Researcher: The target is a recombinase family protein from Eubacteriales, possibly a single domain of it: MEQRRGAWIYCAIDAPDDTHDTLKEQFKQLIDYADQMELEVVGSSSDVGAKPLWERNGFRQFVNQVQKGSVKVLLIMNRNCLSRSSMQLARVQILQESHGVRVYSPMEGEIGFSH

The starting nanobody is: QVQLVESGGGLVQAGGSLRLSCAASGSTFLVLKWGWYRQAPGKQRELVAAIKNSGRTKYADSVKGRFTISRDNAKNTVYLQMNSLKPGDTAVYYCNLELILNGLRQTYWGQGTQVTVSS

The two are predicted to dock like this:
């Protein structure tokens, strides 16, 4: 049998706090998505606010697990959970290429950052 | 950390019923999945029933229609109602919990509880 790829669930909103339980709803949908994709969930983290990605504690936890080699898939609700900044997304692309990390969304399918 | 405490096993005649319970205590965590597994002497441990965070359930073919998995989220407890028991259900039953604690997935097992079904 093929070994299941390790997945990280990342929940994020631009708002400075989560007054509508949006992060909990993202988590529920993403855990179901991971199951449908037959992925092994390694862990989960969340962030609020529109800080640069590498300044976010939850995103840094994901990066740390990628660097340890335990995570090969990132699950997010949509592209905007990461960043609208082309420079930040270019850094994600570098991380993706250097460690073989793929990004998926239940709303968008596989997400690429090549442009 | 997290500890699992199982109860409800025992000796029962064929056709009877038992209800297993498994309660989790310790640190705060997010549940991914509860499961019940069983292992008969000389056989490999097998999944009996599972219930995911969403509430979606899965059953081994040999127990469908006879066993029901359920949970009480407020008590961090999972149950297995076993009806129409057969001698072939004799095994040690293990509670399994997959959870996220401190951002990371972890897996816990109970010590097991013996179920013996006599003919």
């Amino acid at each position: 049998m093929e070994q299941r790829r390790g997945a990280w669930i990342y929940c994020a909103i631009d708002a400075p706090d989560d007054t509508h339980d949006t992060l909990k709803e993202q988590f529920k949908q993403l855990i179901d998505y991971a199951d449908q994709m037959e992925l092994e969930v390694v862990g989960s983290s969340s962030d609020v606010g529109a800080k640069p990605l590498w300044e976010r504690n939850g995103f840094r936890q994901f990066v740390n697990q990628v660097q340890k080699g335990s995570v090969k898939v990132l699950l997010i609700m949509n592209r905007n959970c990461l960043s609208r900044s082309s420079m930040q997304l270019a850094r994600v692309q570098i991380l993706q290429e250097s460690h073989g990390v793929r990004v998926y969304s239940p709303m968008e399918g596989e997400i690429g950052f090549s442009h | 950390q997290v500890q699992l405490v199982e109860s409800g096993g025992g000796l029962v005649q064929a056709g009877g019923s038992l209800r297993l319970s498994c309660a989790a205590s310790g640190s705060t965590f997010l549940v991914l999945k509860w499961g019940w597994y069983r292992q008969a002497p000389g056989k490999q441990r097998e999944l009996v029933a599972a219930i995911k965070n969403s509430g979606r359930t899965k059953y081994a073919d040999s127990v469908k229609g006879r066993f029901t998995i359920s949970r009480d989220n407020a008590k961090n407890t999972v149950y297995l109602q076993m009806n129409s028991l057969k001698p072939g259900d004799t095994a040690v039953y293990y509670c399994n919990l997959e959870l996220i604690l401190n951002g990371l997935r972890q897996t816990y097992w109970g010590q097991g509880t013996q179920v013996t079904v006599s003919s």

How does it sit?

Modeller: All structures and binding effects here are computed, not measured. Numbering is sequential along each chain, not by an antibody scheme. Binder L30 and L32 in CDR1 rest against F27 and I31 on a target helix, while K52 and R56 in CDR2 form salt bridges with target D35. In CDR3, G103 and R105 make backbone hydrogen bonds with target S44 and V42, along a strand and its adjoining loop. Binder I100 lies against target F27, G43 and S44, and binder L104 against target W8.

Researcher: With that as the parent, the first step combines S54→F, R56→I and L104→V. S54 grazes target D32, R56 pairs with target D35, and L104 meets target W8. How is predicted binding affected?

Modeller: Very negatively. No reliable bound structure emerges. Losing the salt bridge or shortening the leucine could be responsible, as could the added ring, but the replacements can't be separated.

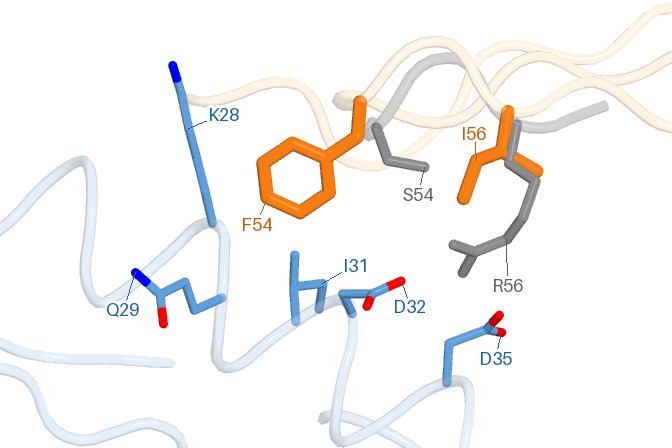
Binder S54→F and R56→I near target K28, D32 and D35, with old side chains gray, new ones orange and target residues blue. Throughout, dashed lines are the polar contacts of just the one model drawn; the description keeps to bonds found in a majority of the models.

Researcher: Quick check on S54→E alone, at the serine grazing target D32: gain, loss or wash?

Modeller: A predicted wash, so the parent stays. The glutamate sits near the like charges of target D32 and D35, and binder I100 loses contact with target F27. Any repulsion appears to cost little.

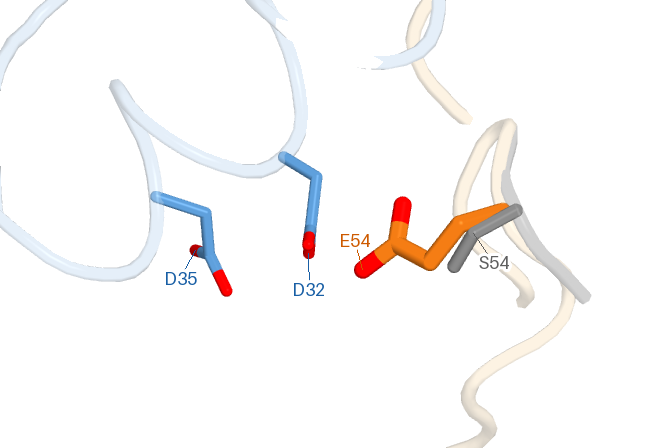
Binder S54→E beside target D32 and D35.

Researcher: Binder N53 only brushes target K28. Is binding impaired by N53→D?

Modeller: No, it's predicted to be preserved, and the parent stands. The aspartate could in principle pair with that lysine, but it finds no lasting contact.

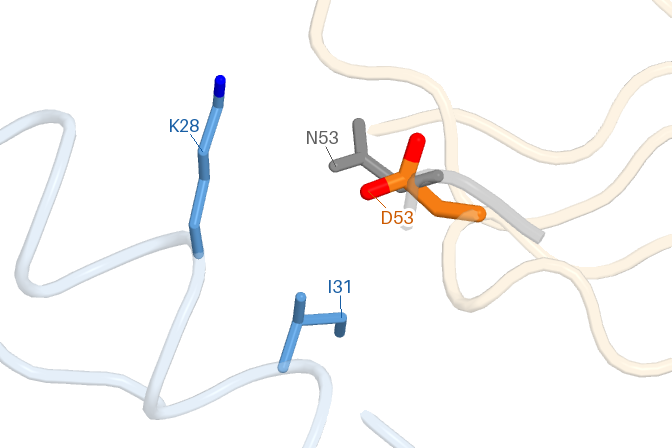
Binder N53→D with target K28 and I31.

Researcher: I100 lies against target F27, G43 and S44. With I100→L, is binding tightened or loosened?

Modeller: Seemingly neither, in the prediction, so isoleucine stays. Leucine still meets target F27 and G43, while binder S54 gains a hydrogen bond to target D35 and binder R105 reaches target E40. A similarly sized hydrophobic residue apparently serves.

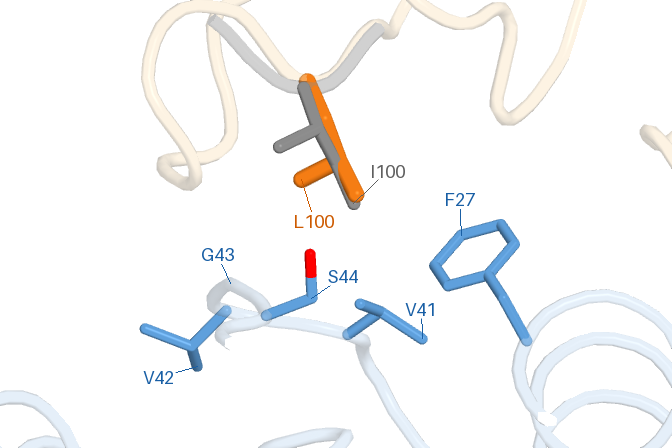
Binder I100→L with target F27, G43 and S44.

Researcher: R105 bonds backbone to backbone with target V42. How is binding affected by R105→Y?

Modeller: Negatively, by a large predicted margin, with no dependable placement of the nanobody. Tyrosine has the same backbone groups, so that bond alone doesn't explain it. Perhaps the site suits a flexible, positive side chain better than a ring.

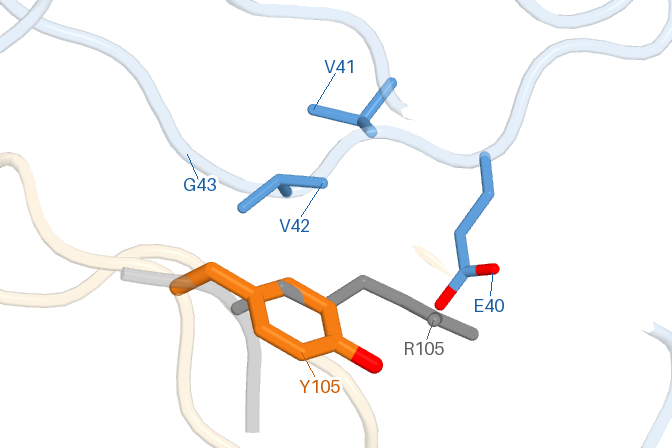
Binder R105→Y with target E40, V41 and V42.

Researcher: And L104→S, at the leucine touching target W8: gain, loss or wash?

Modeller: A large predicted loss, again without a trustworthy complex. Small, polar serine probably can't cover the tryptophan as leucine does.

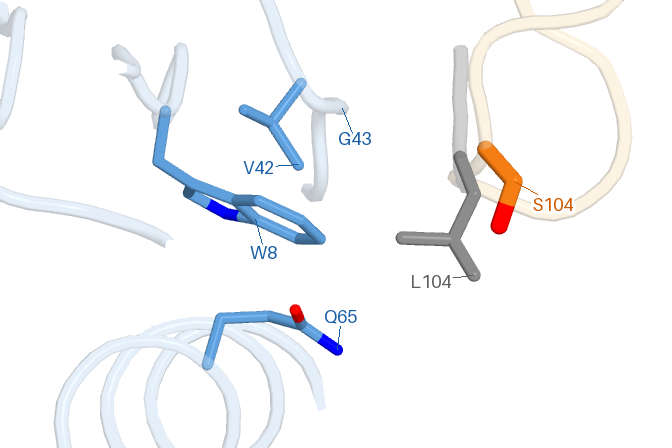
Binder L104→S with target W8 and Q65.

Researcher: Back to N53 and its faint contact with target K28. Is binding impaired by N53→H?

Modeller: Not at all; predicted binding is enhanced, and this becomes the parent. Histidine settles against target K28 and I31. Its ring likely reaches helix surface that the smaller asparagine and aspartate can't cover.

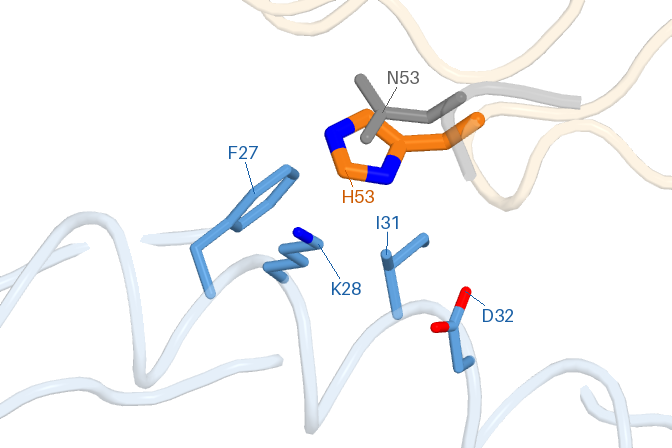
Binder N53→H with target K28, I31 and D32.

Researcher: Next come K52→T, G103→S and T107→S together. K52 touches and pairs with target D35, G103 bonds to the backbone of target S44, and T107 has no stable contact. Is binding tightened or loosened?

Modeller: Neither, as modelled, so none is carried forward. S103 keeps the backbone bond, touches target W8 and hydrogen bonds to target Q61. But T52 hardly reaches target D35, binder I100 loses target F27, and S107 stays unengaged. Gains and losses may cancel.

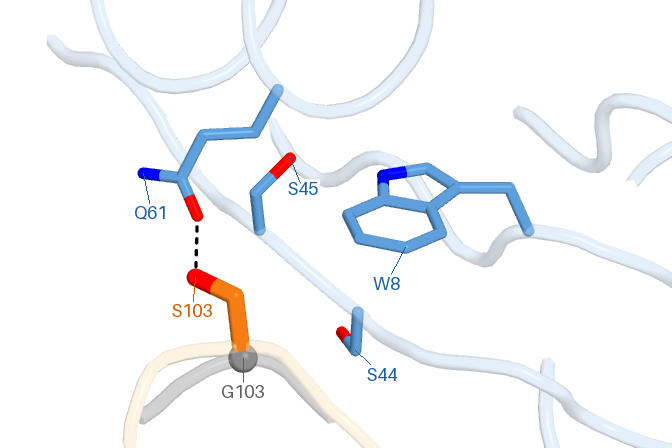
Binder G103→S with target W8, S44 and Q61.

Researcher: In this parent, R105 lies along target E40, V41 and V42, hydrogen bonding to the backbone of the latter two. How is binding affected by R105→K?

Modeller: It isn't, really, by the prediction, and arginine stays. Lysine forms a salt bridge with target E40 and keeps the bond to target V42, but gives up the other contacts, plausibly an even trade.

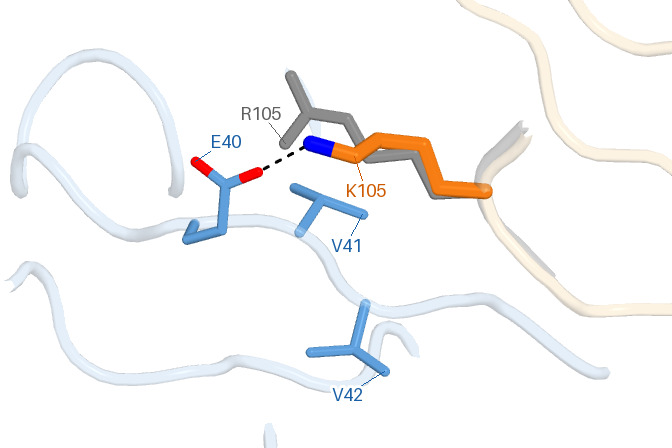
Binder R105→K with target E40, V41 and V42.

Researcher: Quick check on I100→Q, where isoleucine covers target F27, G43 and S44: gain, loss or wash?

Modeller: A heavy computed loss, leaving no credible bound arrangement. Since leucine is tolerated, the likely trouble is a polar amide in a spot that needs hydrophobic packing.

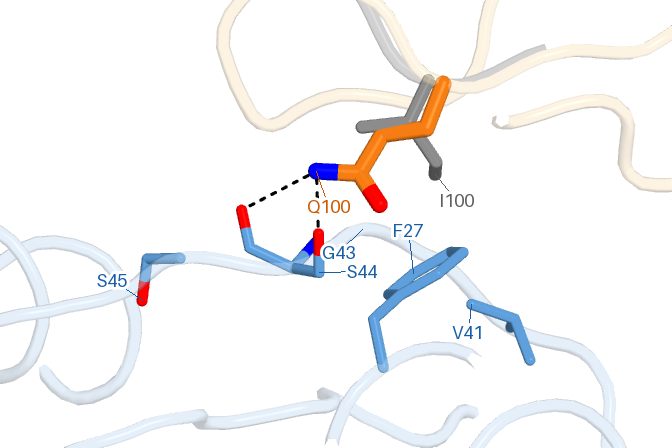
Binder I100→Q with target F27, G43 and S44.

Researcher: L30 touches target F27, R56 pairs with target D35, and N102 skims target Q61. Is binding impaired by combining L30→F, R56→K and N102→H?

Modeller: No, it's expected to be preserved, and the parent is unchanged. F30 spans target F27 and I31, but K56 scarcely meets target D35 and H102 holds no contact. Binder K52, H53 and I100 also lose packing against target D35, K28 and G43, respectively. The larger ring may offset those losses.

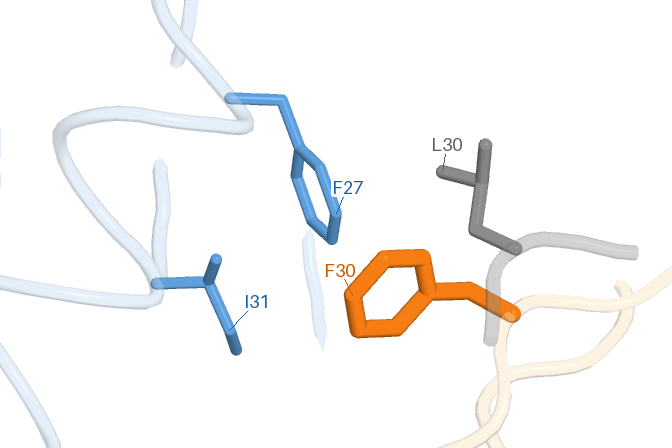
Binder L30→F with target F27 and I31.

Researcher: Now T28→I, K52→Q and G103→S. Binder T28 has no lasting contact, K52 touches and pairs with target D35, and G103 bonds to target S44. Is binding tightened or loosened?

Modeller: Tightened, by the look of the prediction, and all three enter the parent. I28 remains unengaged, and Q52 rests on target D35 without a salt bridge. S103 keeps its backbone bond, touches target W8, and adds hydrogen bonds to target Q61 and the backbone of target S44. Binder F29 now meets target K24 and F27, and binder L30 reaches target K28, though binder L104 leaves target Q65. No single replacement earns the credit, especially as G103→S also features in a neutral combination.

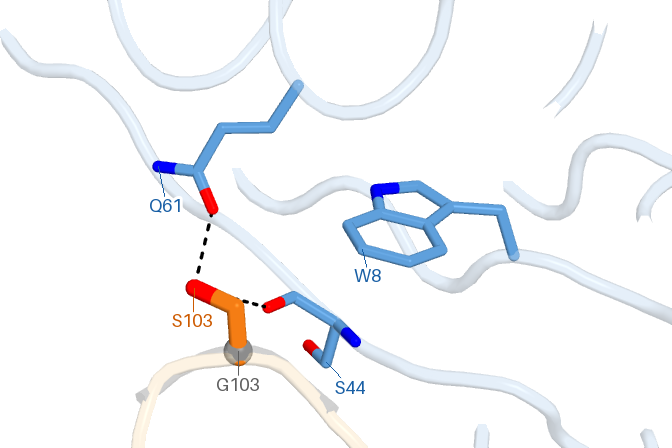
Binder G103→S among target W8, S44 and Q61.

Researcher: With L30 now against target F27 and K28, how is binding affected by L30→V?

Modeller: Negatively, in the prediction, so leucine stays. Valine retains only target F27. Binder F29 loses both its contacts, and binder S54 loses a hydrogen bond to target D35. The shorter side chain probably seats CDR1 less well on the helix.

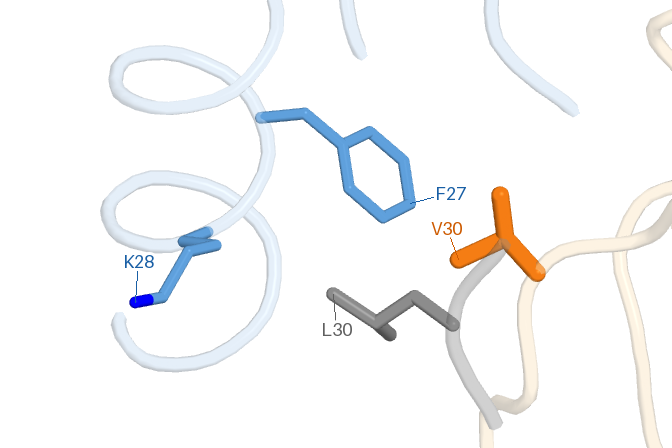
Binder L30→V with target F27 and K28.

Researcher: R105→K comes up again, on a parent whose arginine hydrogen bonds to the backbone of target V41 and V42. Gain, loss or wash?

Modeller: A predicted gain, making this the parent. Lysine keeps both bonds, touches target V41 and forms the salt bridge with target E40, although binder S54 loses its bond to target D35. This time the bridge comes without sacrificing the bond to target V41, which may explain the different outcome.

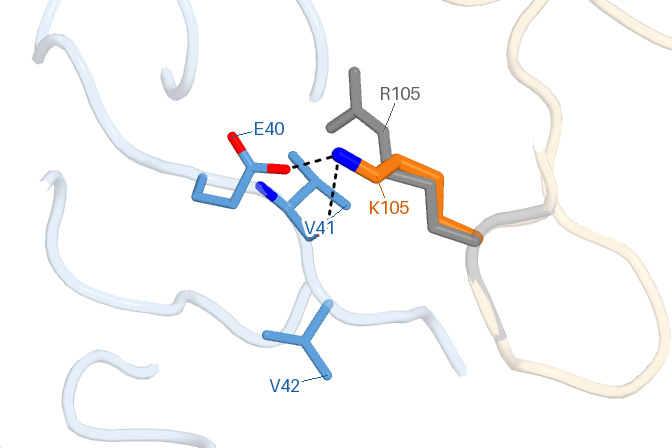
Binder R105→K beside target E40, V41 and V42.

Researcher: The backbone of S54 bonds to target D32, S103 engages target W8, S44 and Q61, and L104 touches target W8. Is binding impaired by S54→K, S103→T and L104→W together?

Modeller: Yes, severely impaired in the prediction, with no convincing complex, so the parent stays. Two enlarged neighbours might crowd target W8, but the lysine's part can't be separated from theirs.

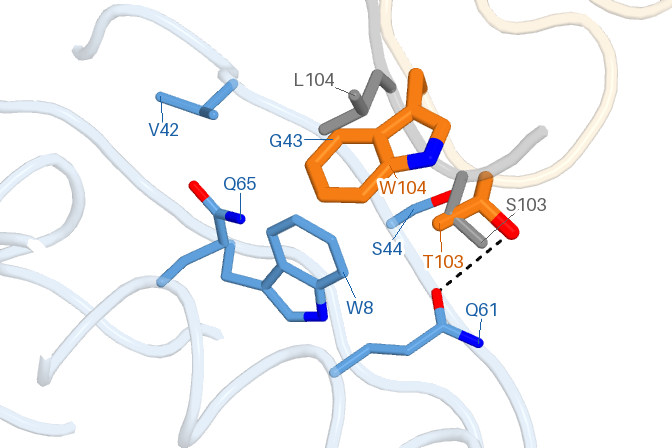
Binder S103→T and L104→W with target W8, S44, Q61 and Q65.

Researcher: H53 rests on target K28 and I31 and hydrogen bonds to target D32. With H53→A, is binding tightened or loosened?

Modeller: Loosened, as computed, so histidine stays. Alanine only grazes target K28 and I31, and the hydrogen bond goes. Binder F29 loses target K24 and F27, and binder L30 loses target K28. New contacts from binder L32 to target F27 and binder S54 to target D32 apparently don't compensate. The ring likely helps hold both loops against the helix.

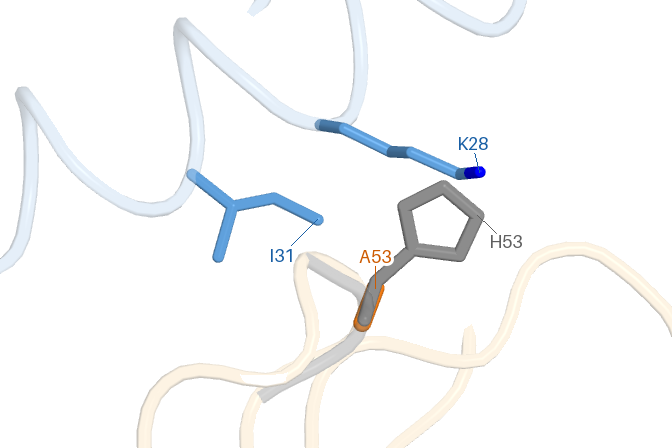
Binder H53→A with target K28 and I31, the old binder laid onto the new pose.

Researcher: Which design comes out best overall?

Modeller: The one carrying T28→I, K52→Q, N53→H, G103→S and R105→K: QVQLVESGGGLVQAGGSLRLSCAASGSIFLVLKWGWYRQAPGKQRELVAAIQHSGRTKYADSVKGRFTISRDNAKNTVYLQMNSLKPGDTAVYYCNLELILNSLKQTYWGQGTQVTVSS

Its predicted binding is far better than the starting design's, and its interface is modelled with confidence.

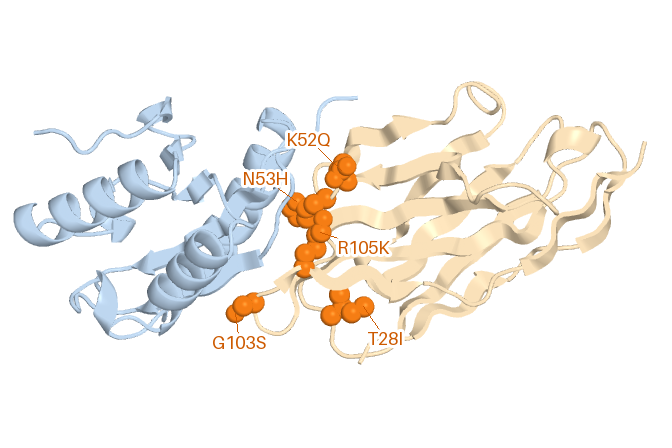
The whole final complex, target pale blue and binder pale orange, with side chains that differ from the start as orange spheres.

Researcher: So what does this target want from a binder?

Modeller: Along the target helix from K24 to I31, the predictions favor hydrophobic cover from binder F29, L30 and L32, joined by histidine at 53. Target D35 is met by binder R56 and Q52, so position 52 needn't be charged, at least in this combination.

In CDR3, they favor backbone hydrogen bonds to target V42 and S44, supported by isoleucine or leucine at binder 100 and leucine at 104 against target W8. Serine at 103 adds hydrogen bonds, though its separate worth is untested. Position 105 suits a flexible, positive side chain near target E40, with lysine ahead in one parent and level in another.

They argue against shrinking binder 30 or 53, putting glutamine at 100 or serine at 104, and placing tyrosine at 105. Every design that replaces L104 is predicted to bind far worse, although only serine is tried alone.